Designing a minibinder against a Leptolyngbyaceae anti-sigma factor antagonist

The target is an anti-sigma factor antagonist from Leptolyngbyaceae, or possibly one domain of it. The binder is a helical miniprotein of 88 residues.

Target sequence: MVFLEESKSVLIQPQGLLDSQGGASLQQQISAIEHQRYPLWILDLSQVEFIDSAGLFALVSGLNTASRNQCRLVVCNLPPAVQIIFEITQLDQAFEIFESQADVAAAYQRTPMLLHSVRQAA

Starting binder: SDDDEELLEEARELLKLFQEGKKELRELVEENEDEDDEKLYLKGLKIVRKFKKKFIKKVGHEKGIKFAILLMKFLIDFLAEAIRKRNQ

Co-folded model of the target and the binder:
């Protein structure tokens, strides 16, 4: 089997509520890619409208999962409310944060592959 | 020990601040019935950020910092619940 090496990163873009259900969905998306050896996981938060403690747990769980697999998890495009939550909870000290996907690409020189397996056509 | 007594006093002070935070968030939500959910959420998060500064001023130990962060997460949850309940 020939593997194409155009991108060694994956893009995950949660939408709406990062609560109990949204957090579980995020954890499922991470589980789907965990063993596929993407060295860079990009979490774009631009579409997140709300986060509670369950959502925060899911974010930290994702960071730990990436670490266990020797992968880097970075976040970008934090909306104002999410920025405040990261500051409040000191997650801004735990995560590598970028303004945009372009800034991530510039820092890591990679083109992310959008994760499609968890965004099913419902 | 002296460390245990200091941790208990820090915890007591942090719990007092936590109750003050809950009161202020409750009043925000009650006084702004016509405010859009997203705008109210942002306003409430700014209040929680104000309380972070107060929490940090009261802590002198690493365990106190962890407890303060836990209480701030509870304030975020309290805000979210208060907004959700007003729509029921």
């Amino acid at each position: 089997m020939v593997f194409l090496e155009e991108s060694k990163s994956v893009l995950i873009q949660p939408q709406g509520l990062l609560d109990s259900q949204g957090g579980a969905s995020l954890q499922q998306q991470i589980s789907a890619i965990e063993h596929q050896r993407y060295p860079l996981w990009i979490l774009d938060l631009s579409q997140v409208e709300f986060i509670d403690s369950a959502g925060l747990f899911a974010l930290v769980s994702g960071l730990n999962t990436a670490s266990r697999n020797q992968c880097r998890l970075v976040v970008c495009n934090l909306p104002p409310a999410v920025q405040i939550i990261f500051e409040i909870t000191q997650l801004d000290q735990a995560f590598e944060i970028f303004e945009s996907q372009a800034d991530v690409a510039a820092a890591y020189q990679r083109t992310p592959m959008l994760l499609h397996s968890v965004r099913q056509a419902a | 020990s002296d460390d245990d007594e200091e941790l208990l006093e820090e915890a007591r002070e942090l719990l007092k601040l936590f109750q003050e935070g809950k009161k202020e968030l409750r009043e925000l939500v009650e006084e702004n019935e016509d405010e859009d959910d997203e705008k109210l959420y942002l306003k409430g998060l700014k209040i929680v950020r104000k309380f972070k500064k107060k929490f940090i001023k009261k802590v002198g130990h690493e365990k106190g910092i962890k407890f303060a962060i836990l209480l701030m997460k509870f304030l975020i949850d309290f805000l979210a619940e208060a907004i959700r309940k007003r729509n029921q």

The site combines a largely nonpolar helical surface, formed by the target's Pro80, Ala81, Ile84, Ile85, Glu87, Ile88 and Thr89, with its loop residues Phe50 and Ile51 and the nearby Ser53. The binder meets it with helices 2 and 3. All structures and binding outcomes here are computed predictions, not measurements.

Each round mutates the incumbent, the best binder so far, and is judged against it. The starting design is the first incumbent.

1. Should mutating glutamine 19 to glutamate make the binder bind worse than the incumbent? Result: No, it is predicted to bind about the same. The position lies in helix 1, and neither side chain has a steady contact with the target, so the added charge has no obvious partner there. The incumbent stays.

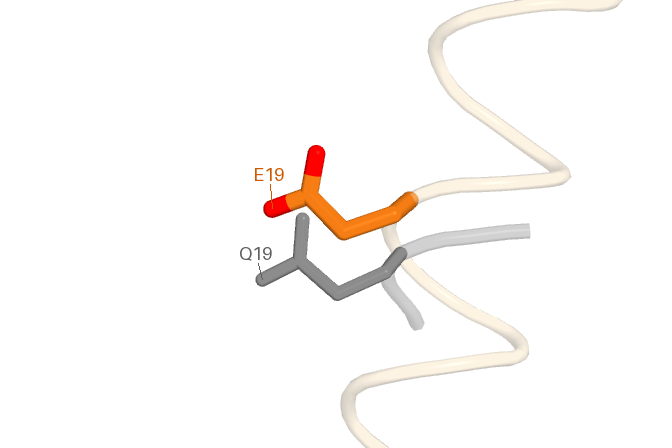
Glutamine 19 to glutamate, with no target residue near enough to draw; close-ups show the old side chain in gray, the new one in orange and target residues in blue. Only one of the repeated predictions is pictured each time, with dashes for its possible hydrogen bonds; the description keeps to bonds found in a majority of the models.

2. Is aspartate 77 to valine predicted to improve on the incumbent? Result: No, it is a step backward. In helix 3, Asp77 hydrogen-bonds to both the backbone and the side chain of the target's Ser53. Valine's side chain can form neither bond, which probably explains why the variant has no reliable placement on the target. Aspartate is kept.

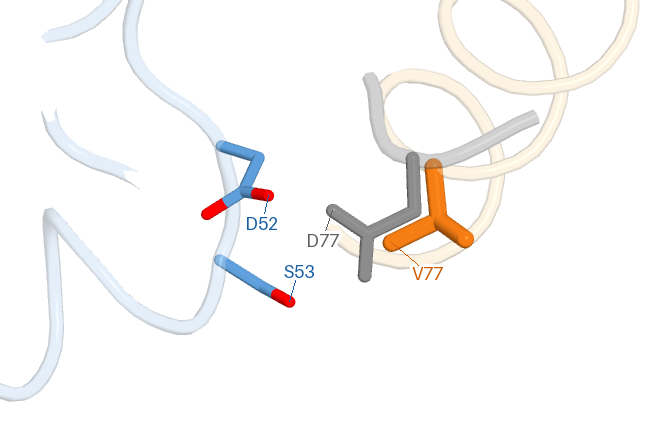
Aspartate 77 to valine, beside the target's Asp52 and Ser53.

3. Do tyrosine 41 to leucine, arginine 49 to tyrosine and alanine 80 to tyrosine together gain or lose affinity? Result: They lose predicted affinity and are dropped. In helix 2, the binder's Tyr41 rests on the target's Phe50 and Ala81 and hydrogen-bonds to its Ile51 backbone, while Arg49 forms a salt bridge with the target's Glu87. Ala80, in helix 3, has no steady contact. The variant's pose is uncertain, and no single mutation can be blamed.

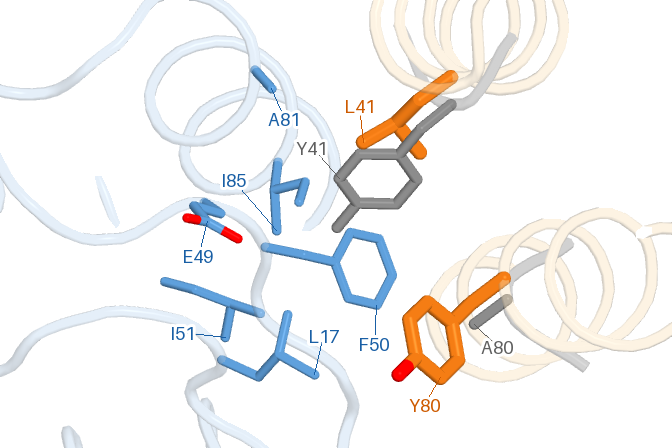
Tyrosine 41 to leucine and alanine 80 to tyrosine, with target residues including Phe50, Ile51 and Ala81.

4. What is the expected outcome of tyrosine 41 to methionine, lysine 52 to methionine and isoleucine 69 to histidine? Result: Binding is likely impaired, so the incumbent stands. The binder's Lys52, in helix 2, lies against the target's Ile88 and hydrogen-bonds to its Glu87 backbone; Ile69, in helix 3, only grazes the target's Thr89 and Gln90. No dependable complex emerges. Like round 3, this removes the ring at position 41, a suggestive link that neither round isolates.

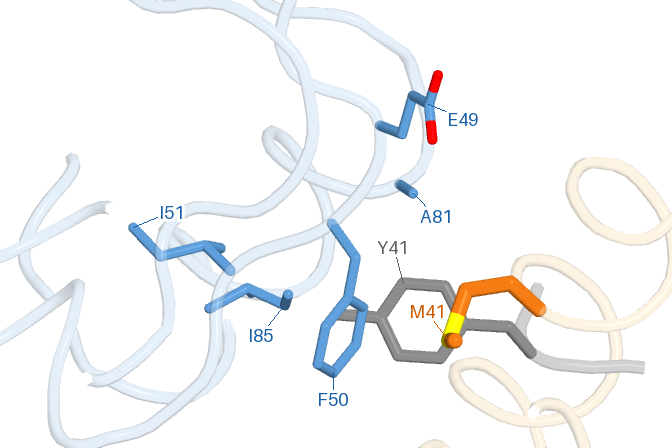
Tyrosine 41 to methionine, with target residues including Phe50, Ile51 and Ala81.

5. Does lysine 46 to glutamine improve modelled binding? Result: No, it is on a par with the incumbent. This helix 2 position brushes the target's Ile84 with either side chain. It sits at the rim, where the positive charge seems to contribute little. The mutation is not carried forward.

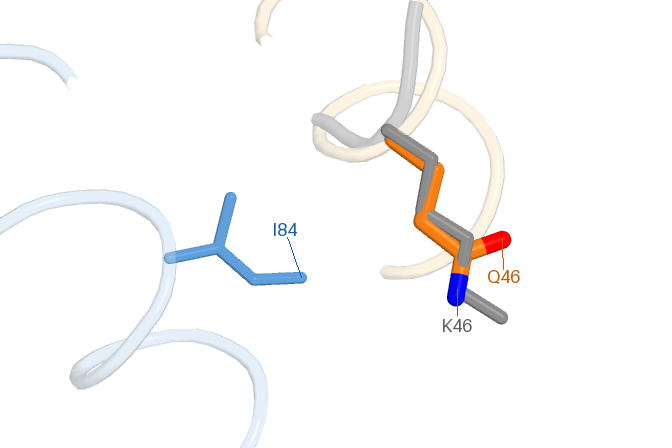
Lysine 46 to glutamine, near the target's Ile84.

6. Is glutamate 6 to aspartate a gain, a loss or a wash? Result: A predicted wash. The mutation shortens a helix 1 side chain while preserving its charge, and neither version makes lasting contact with the target. The incumbent is unchanged.

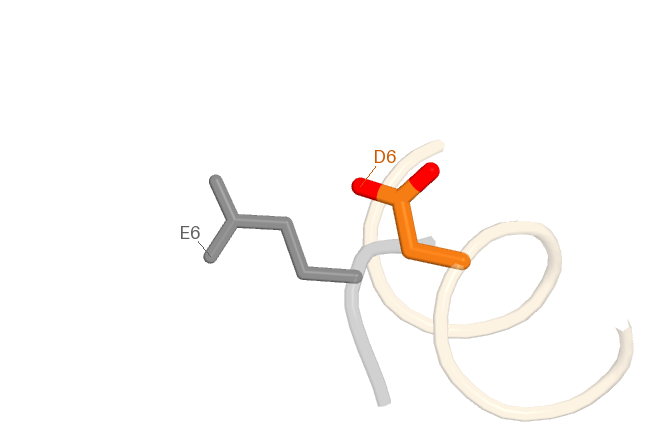
Glutamate 6 to aspartate, with no target residue close enough to be drawn.

7. Should arginine 49 to lysine bind worse than the incumbent? Result: Yes, it is predicted to bind worse. The binder's Arg49 lies across the target's Ile84, Glu87 and Ile88, as well as pairing with the Glu87 charge. Lysine is also positive, yet the variant finds no convincing pose. Charge alone is evidently insufficient; arginine's reach and broad, flat guanidinium group may matter. Arginine stays.

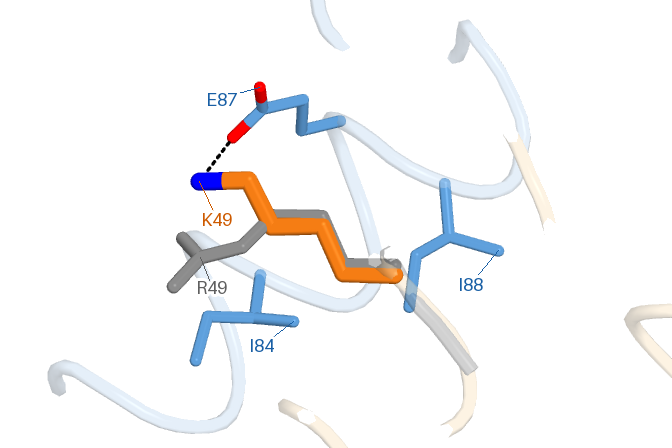
Arginine 49 to lysine, facing the target's Ile84, Glu87 and Ile88.

8. Is glutamate 38 to glutamine predicted to be an improvement? Result: Yes, an improvement, and it becomes the incumbent. In helix 2, Glu38 has no steady contact, whereas Gln38 settles against the target's Glu49. Removing the negative charge plausibly lets a side chain of similar size approach that acidic loop residue. Elsewhere, the binder's Lys73 picks up contact with the target's Leu56.

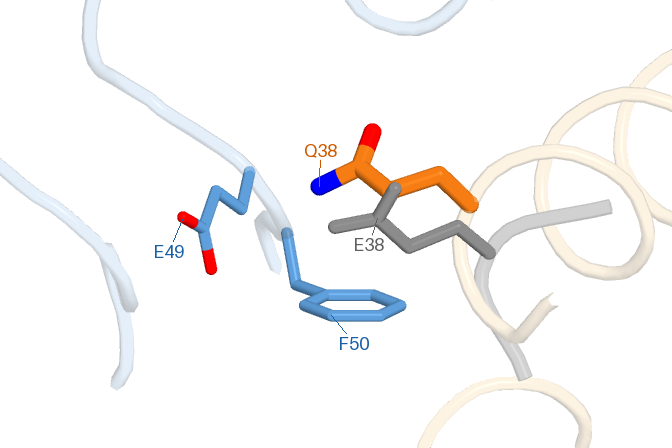
Glutamate 38 to glutamine, beside the target's Glu49 and Phe50.

9. On the new incumbent, does glutamine 19 to glutamate gain or lose affinity? Result: Neither gain nor loss is predicted. As in round 1, this helix 1 position stays out of the interface in both forms. The Gln38 design remains the incumbent.

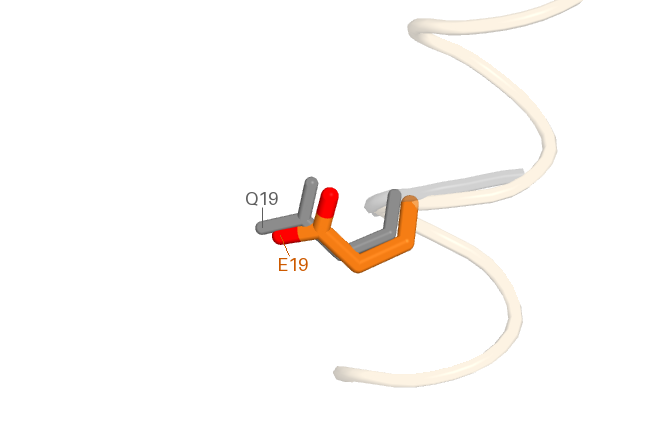
Glutamine 19 to glutamate, with no target residue within drawing range.

10. What should we expect from aspartate 37 to threonine, leucine 45 to phenylalanine and arginine 84 to methionine? Result: Binding is likely to be severely impaired, and the set is discarded. The binder's Leu45, in helix 2, nestles among the target's Ala81, Ile84 and Ile85. Asp37 only skims the target's Phe50, and the binder's Arg84, in helix 3, has no steady contact. Crowding by phenylalanine could explain why no credible pose remains, though it is not tested alone.

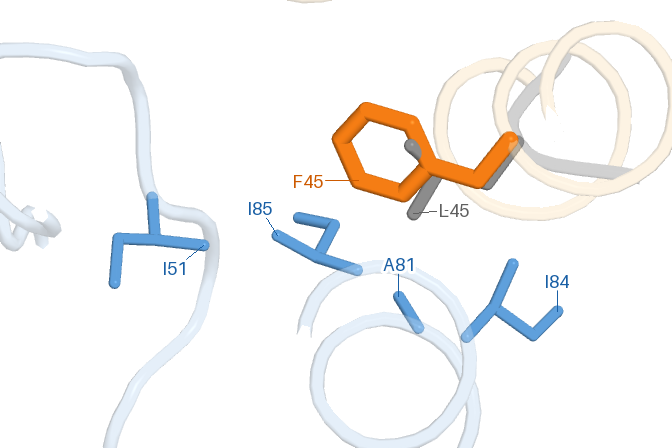
Leucine 45 to phenylalanine, among the target's Ile51, Ala81, Ile84 and Ile85.

11. Does leucine 42 to glutamine improve modelled binding? Result: No, it declines sharply. Leu42, in helix 2, covers the target's Pro80 and Ala81, whose nonpolar side chains offer an amide nothing to hydrogen-bond with. The variant cannot be placed with confidence, which suggests that this spot needs hydrophobic cover. Leucine is retained.

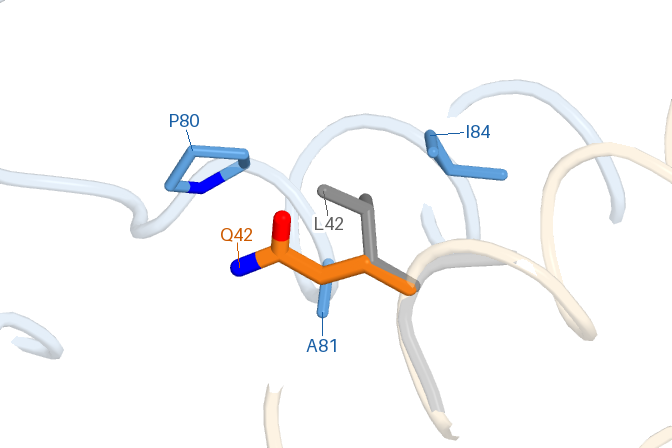
Leucine 42 to glutamine, next to the target's Pro80, Ala81 and Ile84.

12. Is aspartate 77 to arginine a gain, a loss or a wash? Result: A large predicted loss. The binder's Asp77 sits near the like-charged Asp52 of the target, so a positive residue might look attractive. But Asp77 also fits against the target's Ser53 and hydrogen-bonds to it, and with arginine the pose becomes unreliable. Taken with valine in round 2, this suggests that a short hydrogen-bond acceptor matters more than relieving repulsion. Aspartate stays.

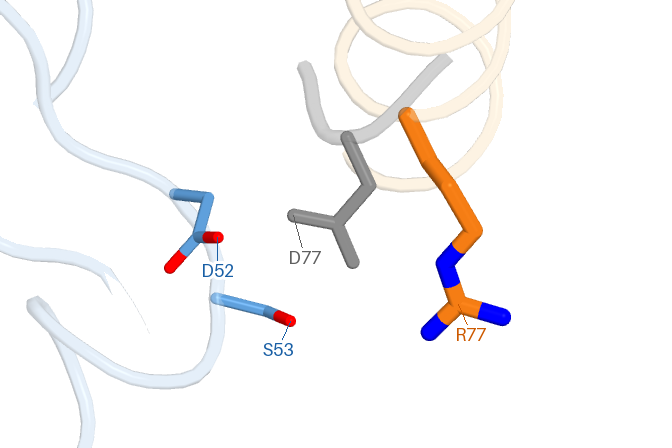
Aspartate 77 to arginine, beside the target's Asp52 and Ser53.

13. Should arginine 49 to tryptophan bind worse than the incumbent? Result: Yes, far worse in the prediction. Tryptophan offers plenty of nonpolar surface for the target's Ile84 and Ile88, but it is rigid, bulky and unable to form a salt bridge with the target's Glu87. It probably fits this partly charged edge poorly, and no trustworthy pose appears. The mutation is rejected.

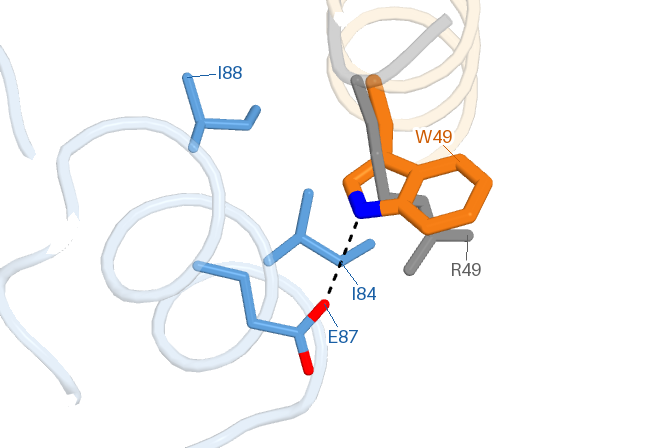
Arginine 49 to tryptophan, facing the target's Ile84, Glu87 and Ile88.

14. Is arginine 49 to proline predicted to be an improvement? Result: No, it is a big step backward, again without a well-defined complex. Proline lacks arginine's charge and its reach across the target's Ile84, Glu87 and Ile88. It also has no backbone amide hydrogen, so it may distort helix 2. The incumbent holds.

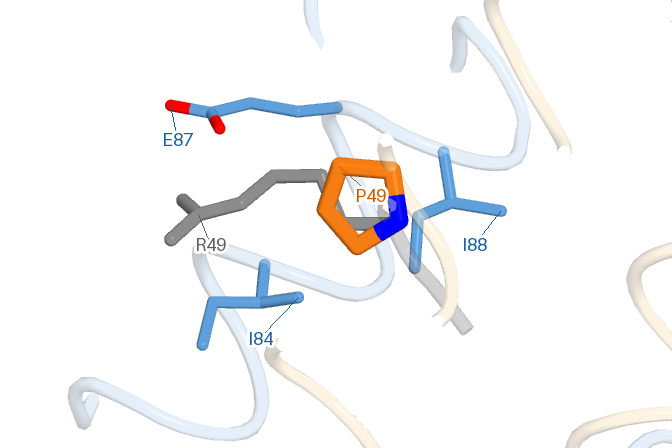
Arginine 49 to proline, opposite the target's Ile84, Glu87 and Ile88.

15. Does lysine 73 to isoleucine gain or lose affinity? Result: It gains a great deal of predicted affinity and becomes the incumbent. In helix 3, Lys73 touches the target's Leu56 and Thr89; Ile73 keeps those contacts and adds the target's Ser53. A compact hydrophobic residue likely suits this uncharged patch better than a lysine, whose charge is costly to bury. The binder's Ile69 now also packs against the target's Thr89, while its Lys52 loses contact with the target's Ile88.

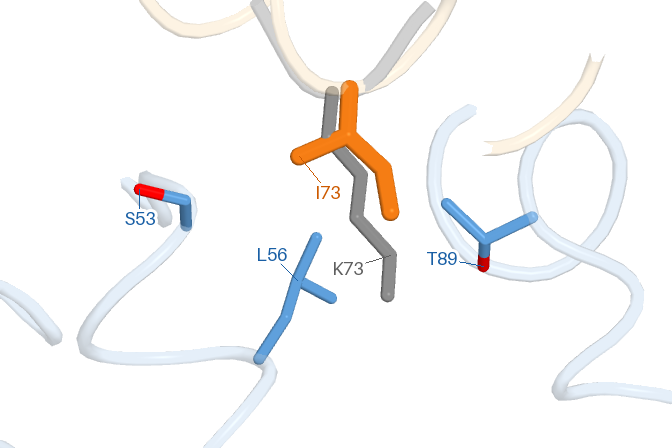
Lysine 73 to isoleucine, with the target's Ser53, Leu56 and Thr89.

16. What is the expected outcome of tyrosine 41 to phenylalanine, leucine 45 to isoleucine and isoleucine 65 to leucine? Result: Binding is likely comparable, so the set is not adopted. Phe41 gives up the hydrogen bond to the target's Ile51 but still meets its Phe50 and Ala81, and adds its Ile85. Ile45 keeps leucine's partners, and position 65, in helix 3, still just brushes the target's Gln90. The binder's Asp37 gains packing on the target's Phe50, while Ile69 loses the target's Thr89 and Arg49 loses its packing and salt bridge with the target's Glu87. Gains and losses may cancel, but neither polar link appears indispensable here.

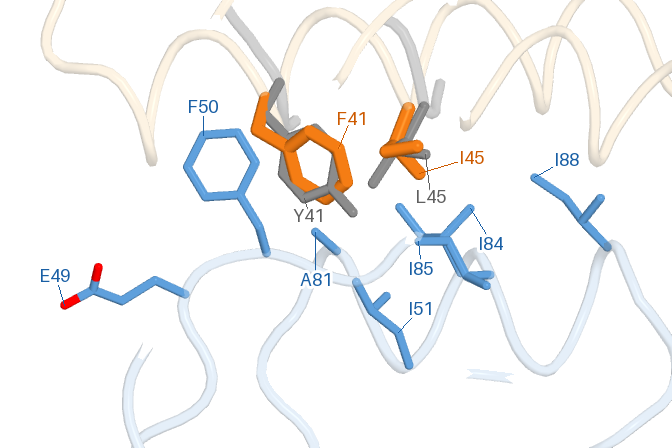
Tyrosine 41 to phenylalanine and leucine 45 to isoleucine, with target residues including Phe50, Ile51, Ala81, Ile84 and Ile85.

17. Does alanine 80 to arginine improve modelled binding? Result: Yes, it improves, and this variant takes over as the incumbent. The binder's Ala80, in helix 3, by now touches the target's Phe50, and Arg80 has the same partner, so the contacts alone do not explain the gain. Arginine may cover more of the aromatic ring or form a cation–pi interaction with it.

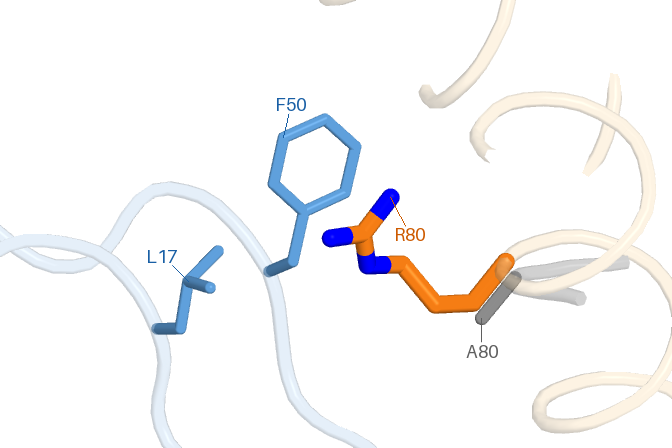
Alanine 80 to arginine, near the target's Leu17 and Phe50.

18. Are leucine 8 to isoleucine, valine 48 to methionine and lysine 52 to tyrosine together a gain, a loss or a wash? Result: A predicted gain, and all three are kept. In helix 2, Met48 contacts the target's Ile88 as valine did. Tyr52 trades lysine's hydrogen bond to the target's Glu87 backbone for one to its Gln90, and also lies against its Ile88. The binder's Ile76 gains the target's Asp52 and Ile88, while Ile73 loses the target's Leu56 and Thr89. Position 8, in helix 1, remains outside the interface. Fuller enclosure of the target's Ile88 may be the benefit, but no single mutation can be credited.

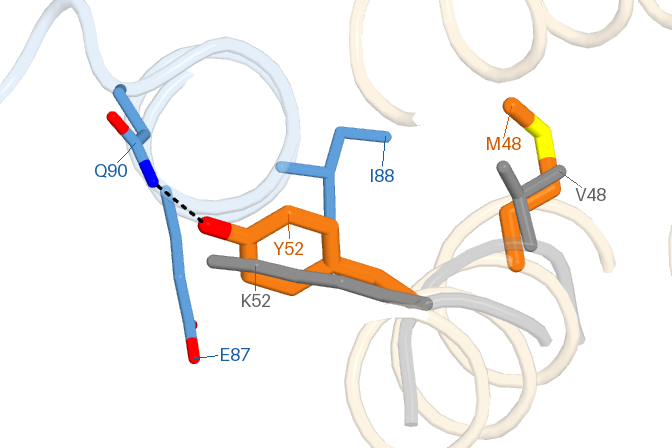
Lysine 52 to tyrosine and valine 48 to methionine, with the target's Glu87, Ile88 and Gln90.

The best design overall is the incumbent after round 18, carrying Ile8, Gln38, Met48, Tyr52, Ile73 and Arg80. It is predicted to bind far better than the starting design, and its interface is modelled with confidence.

Final binder: SDDDEELIEEARELLKLFQEGKKELRELVEENEDEDDQKLYLKGLKIMRKFYKKFIKKVGHEKGIKFAILLMIFLIDFLREAIRKRNQ

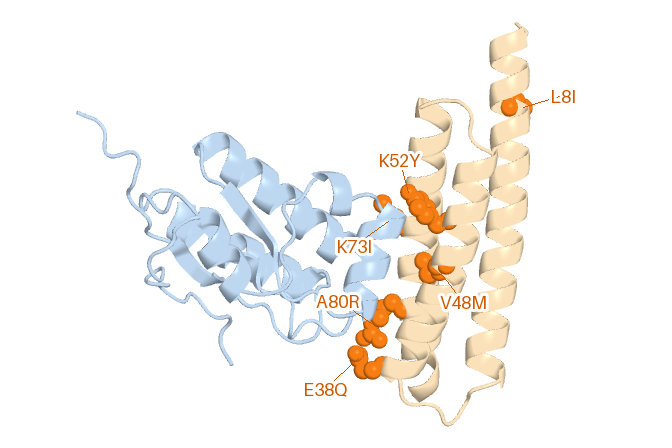
The whole final complex, with the target in pale blue, the binder in pale orange and the side chains that differ from the start as orange spheres.

What does this target want from a binder? The predictions favor hydrophobic cover for its helical surface. That means leucine at binder position 42 over the target's Pro80 and Ala81, and leucine or perhaps isoleucine at 45 against its Ala81, Ile84 and Ile85. The binder's Met48, Tyr52, Met72 and Ile76 gather around the target's Ile88, with Ile69 beside its Thr89 and Gln90. At position 73, near the target's Ser53, isoleucine is strongly preferred to lysine.

Around that core, the predictions favor specific side chains: arginine at binder position 49, lying across the target's Ile84, Glu87 and Ile88; aspartate at 77, hydrogen-bonded to the target's Ser53; and neutral glutamine at 38, which in the final design hydrogen-bonds to the backbone of the target's Glu49. The target's Phe50 is well served by arginine at binder position 80 and, apparently, an aromatic ring at 41.

They argue against glutamine at binder position 42, glutamate at 38, lysine at 73 and every replacement tried for Arg49 or Asp77. Nonaromatic residues at 41 and phenylalanine at 45 also deserve caution, although they appear only in combinations. The mutations tried at positions 6, 19 and 46, away from the interface or at its rim, make little predicted difference.